# Changing a nanobody against a peptidase M12B domain protein

The target is a peptidase M12B domain-containing protein from Gammaproteobacteria, and the sequence used may be a single domain of it.

Target sequence: MSVSRKCFLCFILILWNNFSYAEVISYPNCERSESLKTPIQLYLSEKVLATRTKDAVHQILNKWVNYSNVVLRNSCVPIERYLSKVEFLDDIDETWFQSLSAAKVLLTLSLGYEPPELNNRSIPSFVGVVFDSYKASFGGSNCGLSSDSGNFFFAALDCADFVMEHEIGHLSGAHHDHESILSSHSTLNAFEQTTYPRIKSFAYGWRCGNYGTVMSFAPQKIPAYSSPELFVGDLACGDQRLGDNARVMRTYALKHMRKFD

Starting nanobody (VHH): EVQLAESGGGLVEPGGSLRLSCAASGRTFDIDFLGWGRQAPGKQRELVATIDDDGDAEYVDSVKGRFTISRDNAKNTVYLQMNSLKPEDTAVYYCNAARLTSSGKREESWGQGTQVTVSS

Predicted starting complex, target first:
């Protein structure tokens, strides 16, 4: 009995020490600077209210914006996002989730005017359509989608808080981690030639062990863009030449913060 | 540190043309924007044209359609083609490079300037 108890205590201490060595996320040090304010207009399917109050929906949307601003702050990106409009529209059909191009037309008809963000990426603001569930998406598996032209995106209310920032990242020039791209393309060069011919060599997310940046599909999400100065333990979660979405986002910020008067 | 060296300034008659060049050297791998500013006598320096690493150019309204900015990324060189020059274009023209550092700090570098004089 005493020998088994001493061995049991040693086993507990060994297990306890293993749990005490959880990975430490090290974020880059940021300097204070002026921030670009980026308004977000969200138009919601009224179907979201079938199971939720308006207050519950607003709480979810506020979590999305807070997550975005945490990601941007953790990445040393001088951008602050805010909701400039939240509007429930009774003519948003959940099948809009199947086509961004069709939804642009339908939203324009619903509003009686075209928001300039739908077809103009030079405007540092964003328009999103929010659906009740990812299950309405094409193939029933997409939490969000980003337009090829303009600052227009979809998001599903039943998905994780990072989805809105992930889609805005795409609209700002950030892309997935290499592993996820290579799961559907033979090389990164093939992806670039067929999908994003002007993509920057560093405009990729990053997986660092079981963790990954906001644009990655790693199991555990770091609330940051990829950067050579972001670490999980000793593993860099980016590379200066191959994975620096934080630089992509800072380039976006600087482009829109410079003024011609 | 980034060093910027301008060339191509001079005296030209109204309606004439000049081409400015600027070679960037030193720590050039993370330059996000190259551009041109100008400072007329008694005025503040103003940006007149910028170009990003994708080749997307922007201009102040007073030079649109007359000035063209371009860059050669292999040479880290930016050019400003100035056509239909007017007396009000008379200024010292400065090359500009800009980025946000990994800490989010704005860094800008300016060259020493090249004089452009448009005179009848």

The target site centres on a helical stretch bearing R247, R250, T251, L254 and K255. Surrounding loops add positive charge at K200 and R258, nonpolar surface at P78 and F260, and an accessible backbone segment from N29 to S33. Numbering is sequential along each chain and follows no antibody scheme.

All structures and outcomes here are computed rather than measured, with shifts in binding read from how a structure prediction model scores each interface. Each candidate is built on the best design so far, the incumbent, and compared with it.

## G104→P

With G104→P in CDR3, the nanobody is predicted to bind far worse. The glycine lies in light contact with target S33, C76 and R250, while the proline variant cannot be placed with confidence. Proline restricts the backbone and removes its amide hydrogen, so the loop may need the flexibility or small size of glycine. The starting design stays.

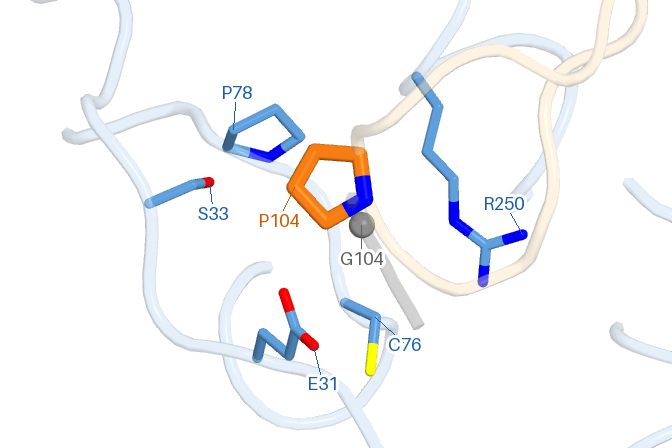
G104→P beside target S33, C76 and R250, with the old side chain gray, the new one orange and target residues blue. Here and below, any dashes link polar atoms that lie close in one sampled model; some don't hold up in repeat predictions, and the text doesn't count them.

## F29→Q and T101→D

Pairing F29→Q in CDR1 with T101→D in CDR3 leaves the ranking about level. Binder F29 rests against target Q240, whereas Q29 only grazes R241 and R247. D101 loses the backbone hydrogen bond to target R250, but binder S102 picks one up. Binder N96 and E108 also engage target R258, while R106 leaves target L254. Gains may offset losses, and neither change is kept.

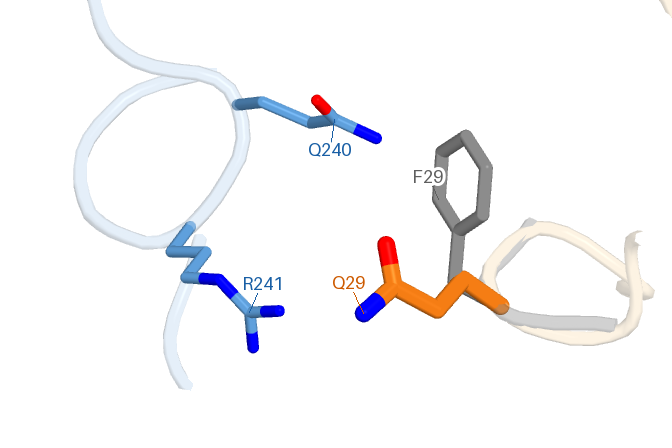
F29→Q with target Q240 and R241.

## D30→Q

D30→Q in CDR1 is predicted to strengthen binding. The aspartate only brushes target R247, and the glutamine is similarly peripheral to Q240 and R247. Elsewhere, binder D53 loses its salt bridge to target K200, and binder R106 comes off target L254. These contacts do not explain the gain. The Q30 design becomes the incumbent.

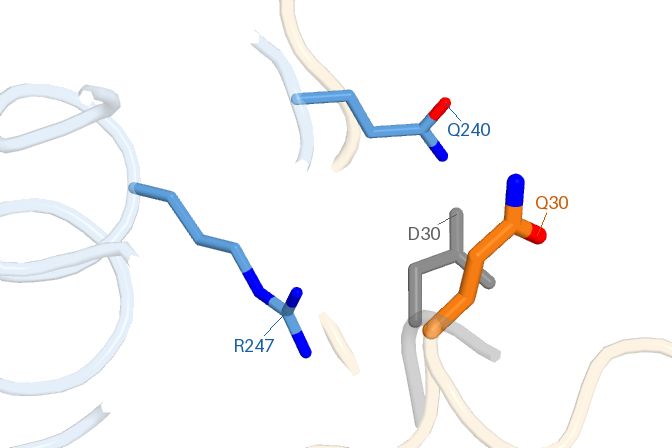
D30→Q near target Q240 and R247.

## E58→D

The candidate carrying E58→D in CDR2 ranks about the same as the incumbent. Both side chains lie against target F260, so shortening the acid by one carbon preserves its charge and its contact. The incumbent keeps E58.

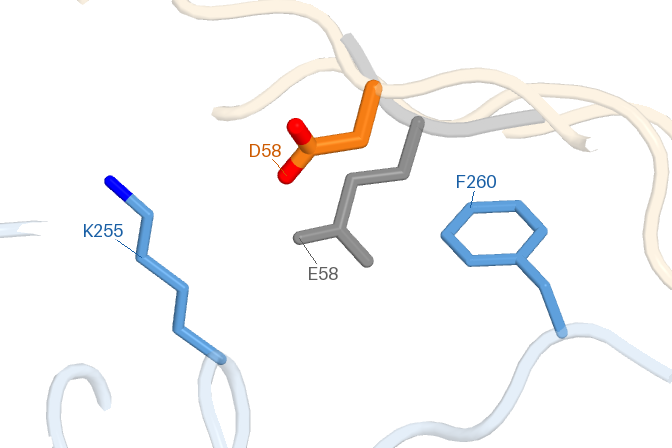
E58→D with target K255 and F260.

## D32→K

D32→K in CDR1 makes the nanobody far less likely to bind, by the model. The aspartate forms a salt bridge with target R247 and both packs against and hydrogen-bonds to T251. The lysine variant has no reliable modelled arrangement. A positive charge facing R247 plausibly turns attraction into repulsion, and the change is dropped.

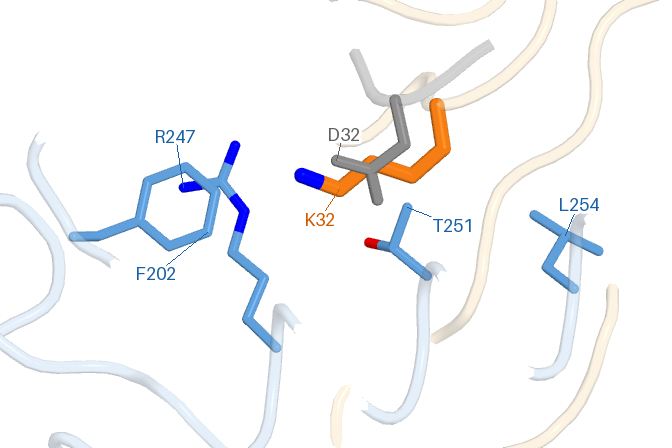
D32→K among target F202, R247, T251 and L254.

## I31→W

Predicted binding is essentially unchanged by I31→W in CDR1. Isoleucine scarcely reaches target R247, while tryptophan spreads across K200, F202 and R247. Binder D53 regains its salt bridge to target K200, but binder D32 loses its bridge to R247, and F29 loses its hold on Q240 and R247. The large ring seems to trade existing contacts for new ones. I31 stays.

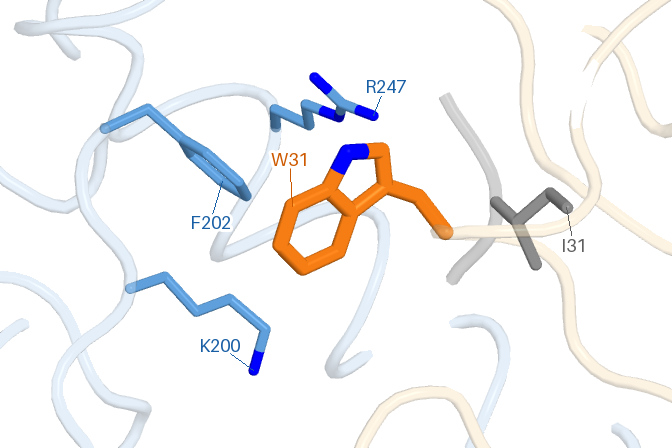
I31→W with target K200, F202 and R247.

## L100→M

L100→M in CDR3 is superior by the score. Both residues sit against target P78, R250 and L254, and the unbranched, flexible methionine may fit this largely nonpolar patch more comfortably. Binder D52 and D53 also gain salt bridges to target K200, and framework L47 meets target R258. In exchange, binder F29 loses its contacts and D32 its hydrogen bond to target T251. M100 is carried forward with Q30.

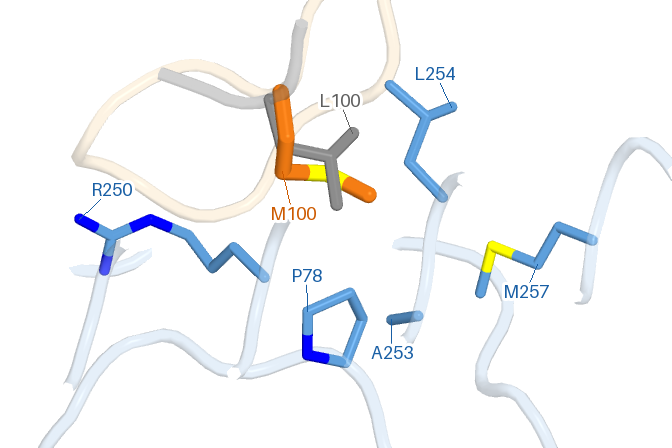
L100→M among target P78, R250, A253, L254 and M257.

## E58→D and G104→Q

Together, E58→D in CDR2 and G104→Q in CDR3 rank far worse. Binder residue 58 stays on target F260 and switches its salt bridge from K255 to R258. G104 makes a backbone hydrogen bond to target S33, whereas Q104 presses against C30, C76 and P78 and hydrogen-bonds to S33 and the C76 backbone. Elsewhere, binder L47, D52 and D53 lose contacts.

Because E58→D alone is neutral on an earlier incumbent, suspicion falls on Q104. As with proline, a side chain here may disturb how the loop seats, despite the added contacts. Neither change is kept.

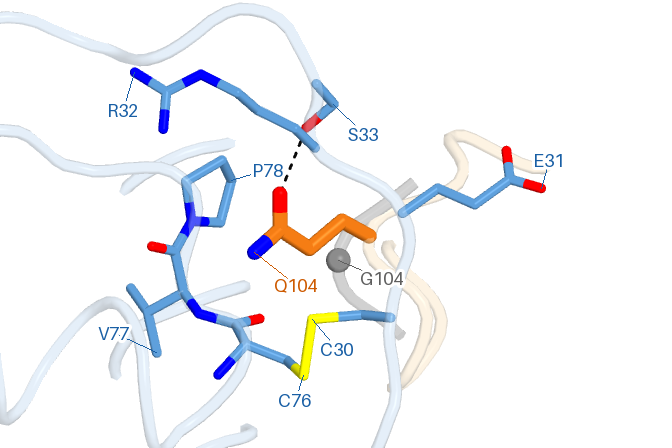
G104→Q with target C30, S33, C76 and P78.

## D54→E and M100→Q

Combining D54→E in CDR2 with M100→Q in CDR3 is predicted to weaken binding greatly. E54 still touches target K200 but lacks the salt bridge that D54 makes. Q100 keeps the methionine's partners, target P78, R250 and L254, but brings a polar amide to that patch. The lost bridge, the cost of burying the amide, or both could be responsible. The incumbent stands.

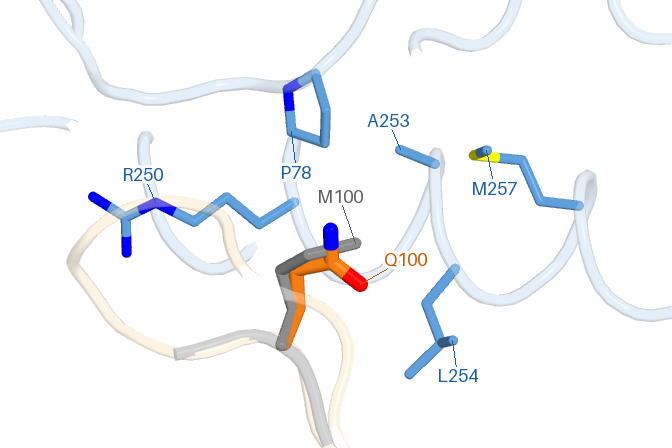
M100→Q with target P78, R250 and L254.

## F29→S

F29→S in CDR1 makes little difference to the ranking. In this incumbent the phenylalanine has no consistent partner, and serine only skims target R247. Binder D32 recovers its hydrogen bond to target T251, while D53 loses its bridge to target R247. The ring appears dispensable, but the change is not adopted.

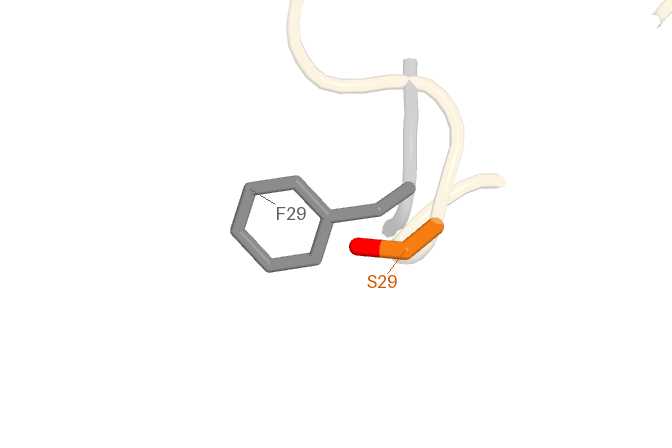
F29→S, with no target residue near enough to draw.

## S102→D

By the score, S102→D in CDR3 is on a par with the incumbent. Serine hydrogen-bonds to target E229. Aspartate gains a salt bridge to R250 but puts its negative charge close to E229, and binder D32, D52 and D53 lose salt bridges. These effects may roughly cancel. S102 remains.

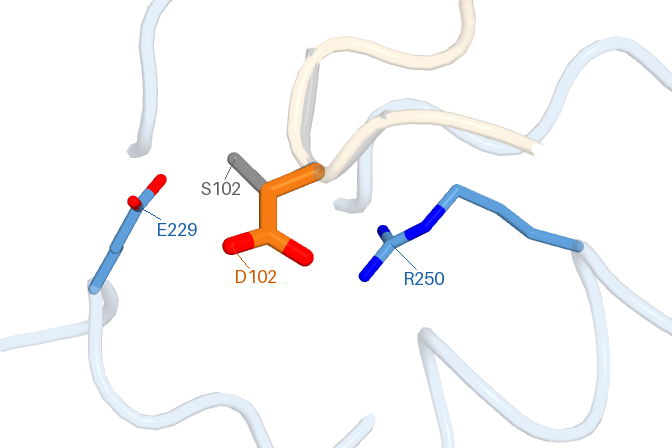
S102→D with target E229 and R250.

## T101→S

The nanobody with T101→S in CDR3 is predicted to bind about as well as the incumbent. The backbone hydrogen bond to target R250 fades to a glancing contact. CDR1 regains contacts with target Q240, R247 and T251 as CDR2 loses salt bridges, which may amount to an even exchange. T101 is retained.

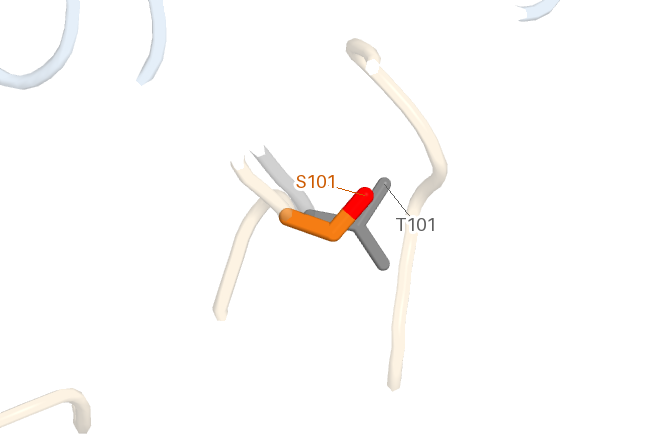
T101→S, with no target residue within drawing range.

## S103→T

S103→T in CDR3 leaves predicted binding about where it is. Threonine no longer packs against target C30, but it keeps both the packing and the backbone-to-backbone hydrogen bond with E31. That bond needs no particular side chain, which may explain the tolerance. The incumbent is unchanged.

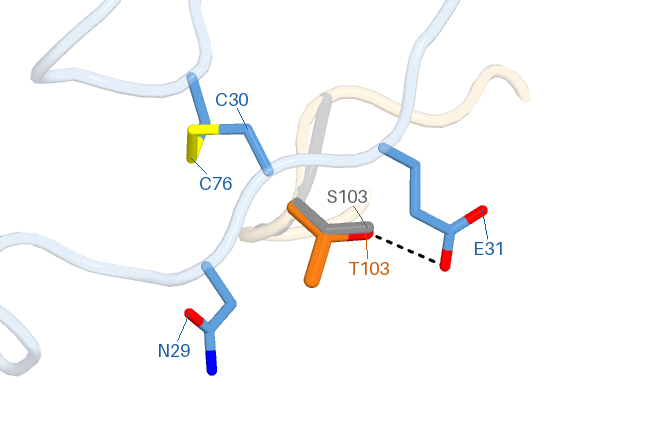
S103→T beside target N29, C30, E31 and C76.

## M100→I

M100→I in CDR3 is inferior by the score. Isoleucine meets the same target residues, P78, R250 and L254. Binder F29 regains contacts, but L47 leaves target R258, and D52 and D53 lose bridges to target K200 and R247. Leucine and isoleucine both rank below methionine, suggesting that branching suits this patch less well. M100 stays.

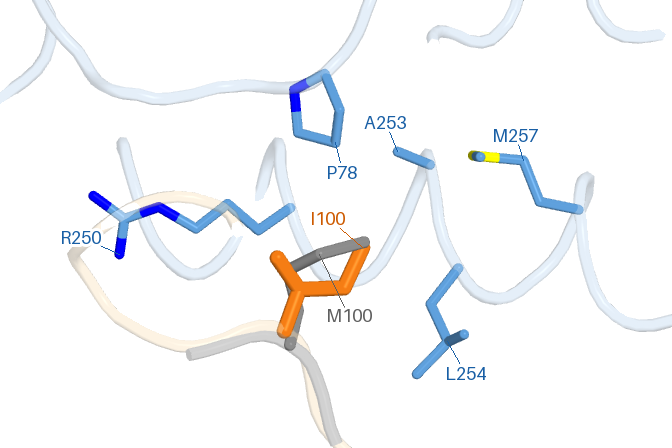
M100→I among target P78, R250, L254 and M257.

## D53→E and E58→D

With D53→E and E58→D, both in CDR2, the candidate ranks better. D53 forms salt bridges with target K200 and R247, while the longer E53 pairs with R247 alone. D58 preserves the glutamate's bridge to target K255 and its contact with F260.

Charge is unchanged, so the gain may come from better placement of the acids, though the contacts do not establish this. The earlier neutral result for E58→D points toward E53 or the combination, but D53→E is never tested alone. Both changes are kept.

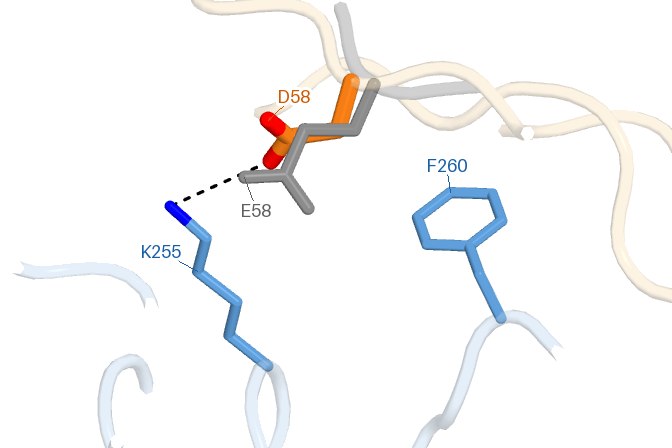
E58→D beside target K255 and F260.

## The resulting design

The best design overall carries D30→Q, D53→E, E58→D and L100→M. It ranks far better than the start, and its interface is predicted with confidence.

Final sequence: EVQLAESGGGLVEPGGSLRLSCAASGRTFQIDFLGWGRQAPGKQRELVATIDEDGDADYVDSVKGRFTISRDNAKNTVYLQMNSLKPEDTAVYYCNAARMTSSGKREESWGQGTQVTVSS

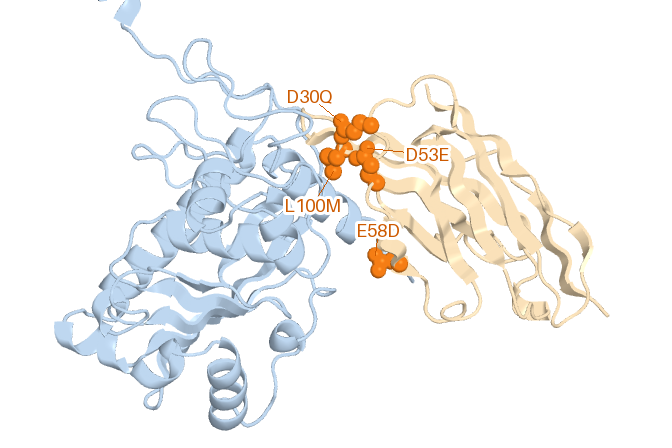
The whole final complex, with the target pale blue, the binder pale orange and the side chains that differ from the start as orange spheres.

## What this target wants from a binder

The predictions favor acidic side chains facing the target's basic residues. Binder D32 and E53 pair with target R247, D52 and D54 with K200, D58 with K255, and E108 with R258. Placement appears to matter more than total charge, since neutral glutamine outranks aspartate at binder position 30 and an added acid at 102, near target E229, brings no gain.

At binder position 100, the model prefers a flexible, unbranched, nonpolar side chain, with methionine lying against target P78, R250 and L254. Binder F33 covers target T251, L254 and K255, and framework L47 and V60 meet target F260, although these binder positions are never varied. In CDR3, the predictions favor glycine at 104, where the backbone bonds to target S33 next to the backbone pairing of S103 with target E31. Binder positions 29, 31, 101, 102 and 103 tolerate the substitutions tried without improving.

By the model, the things to avoid are a positive charge at binder position 32, a rigid or bulky replacement for G104, and branching at 100. A polar residue at 100 combined with a longer acid at 54 is also disfavored. Extra contacts alone, as with W31 or Q104, do not assure better predicted binding.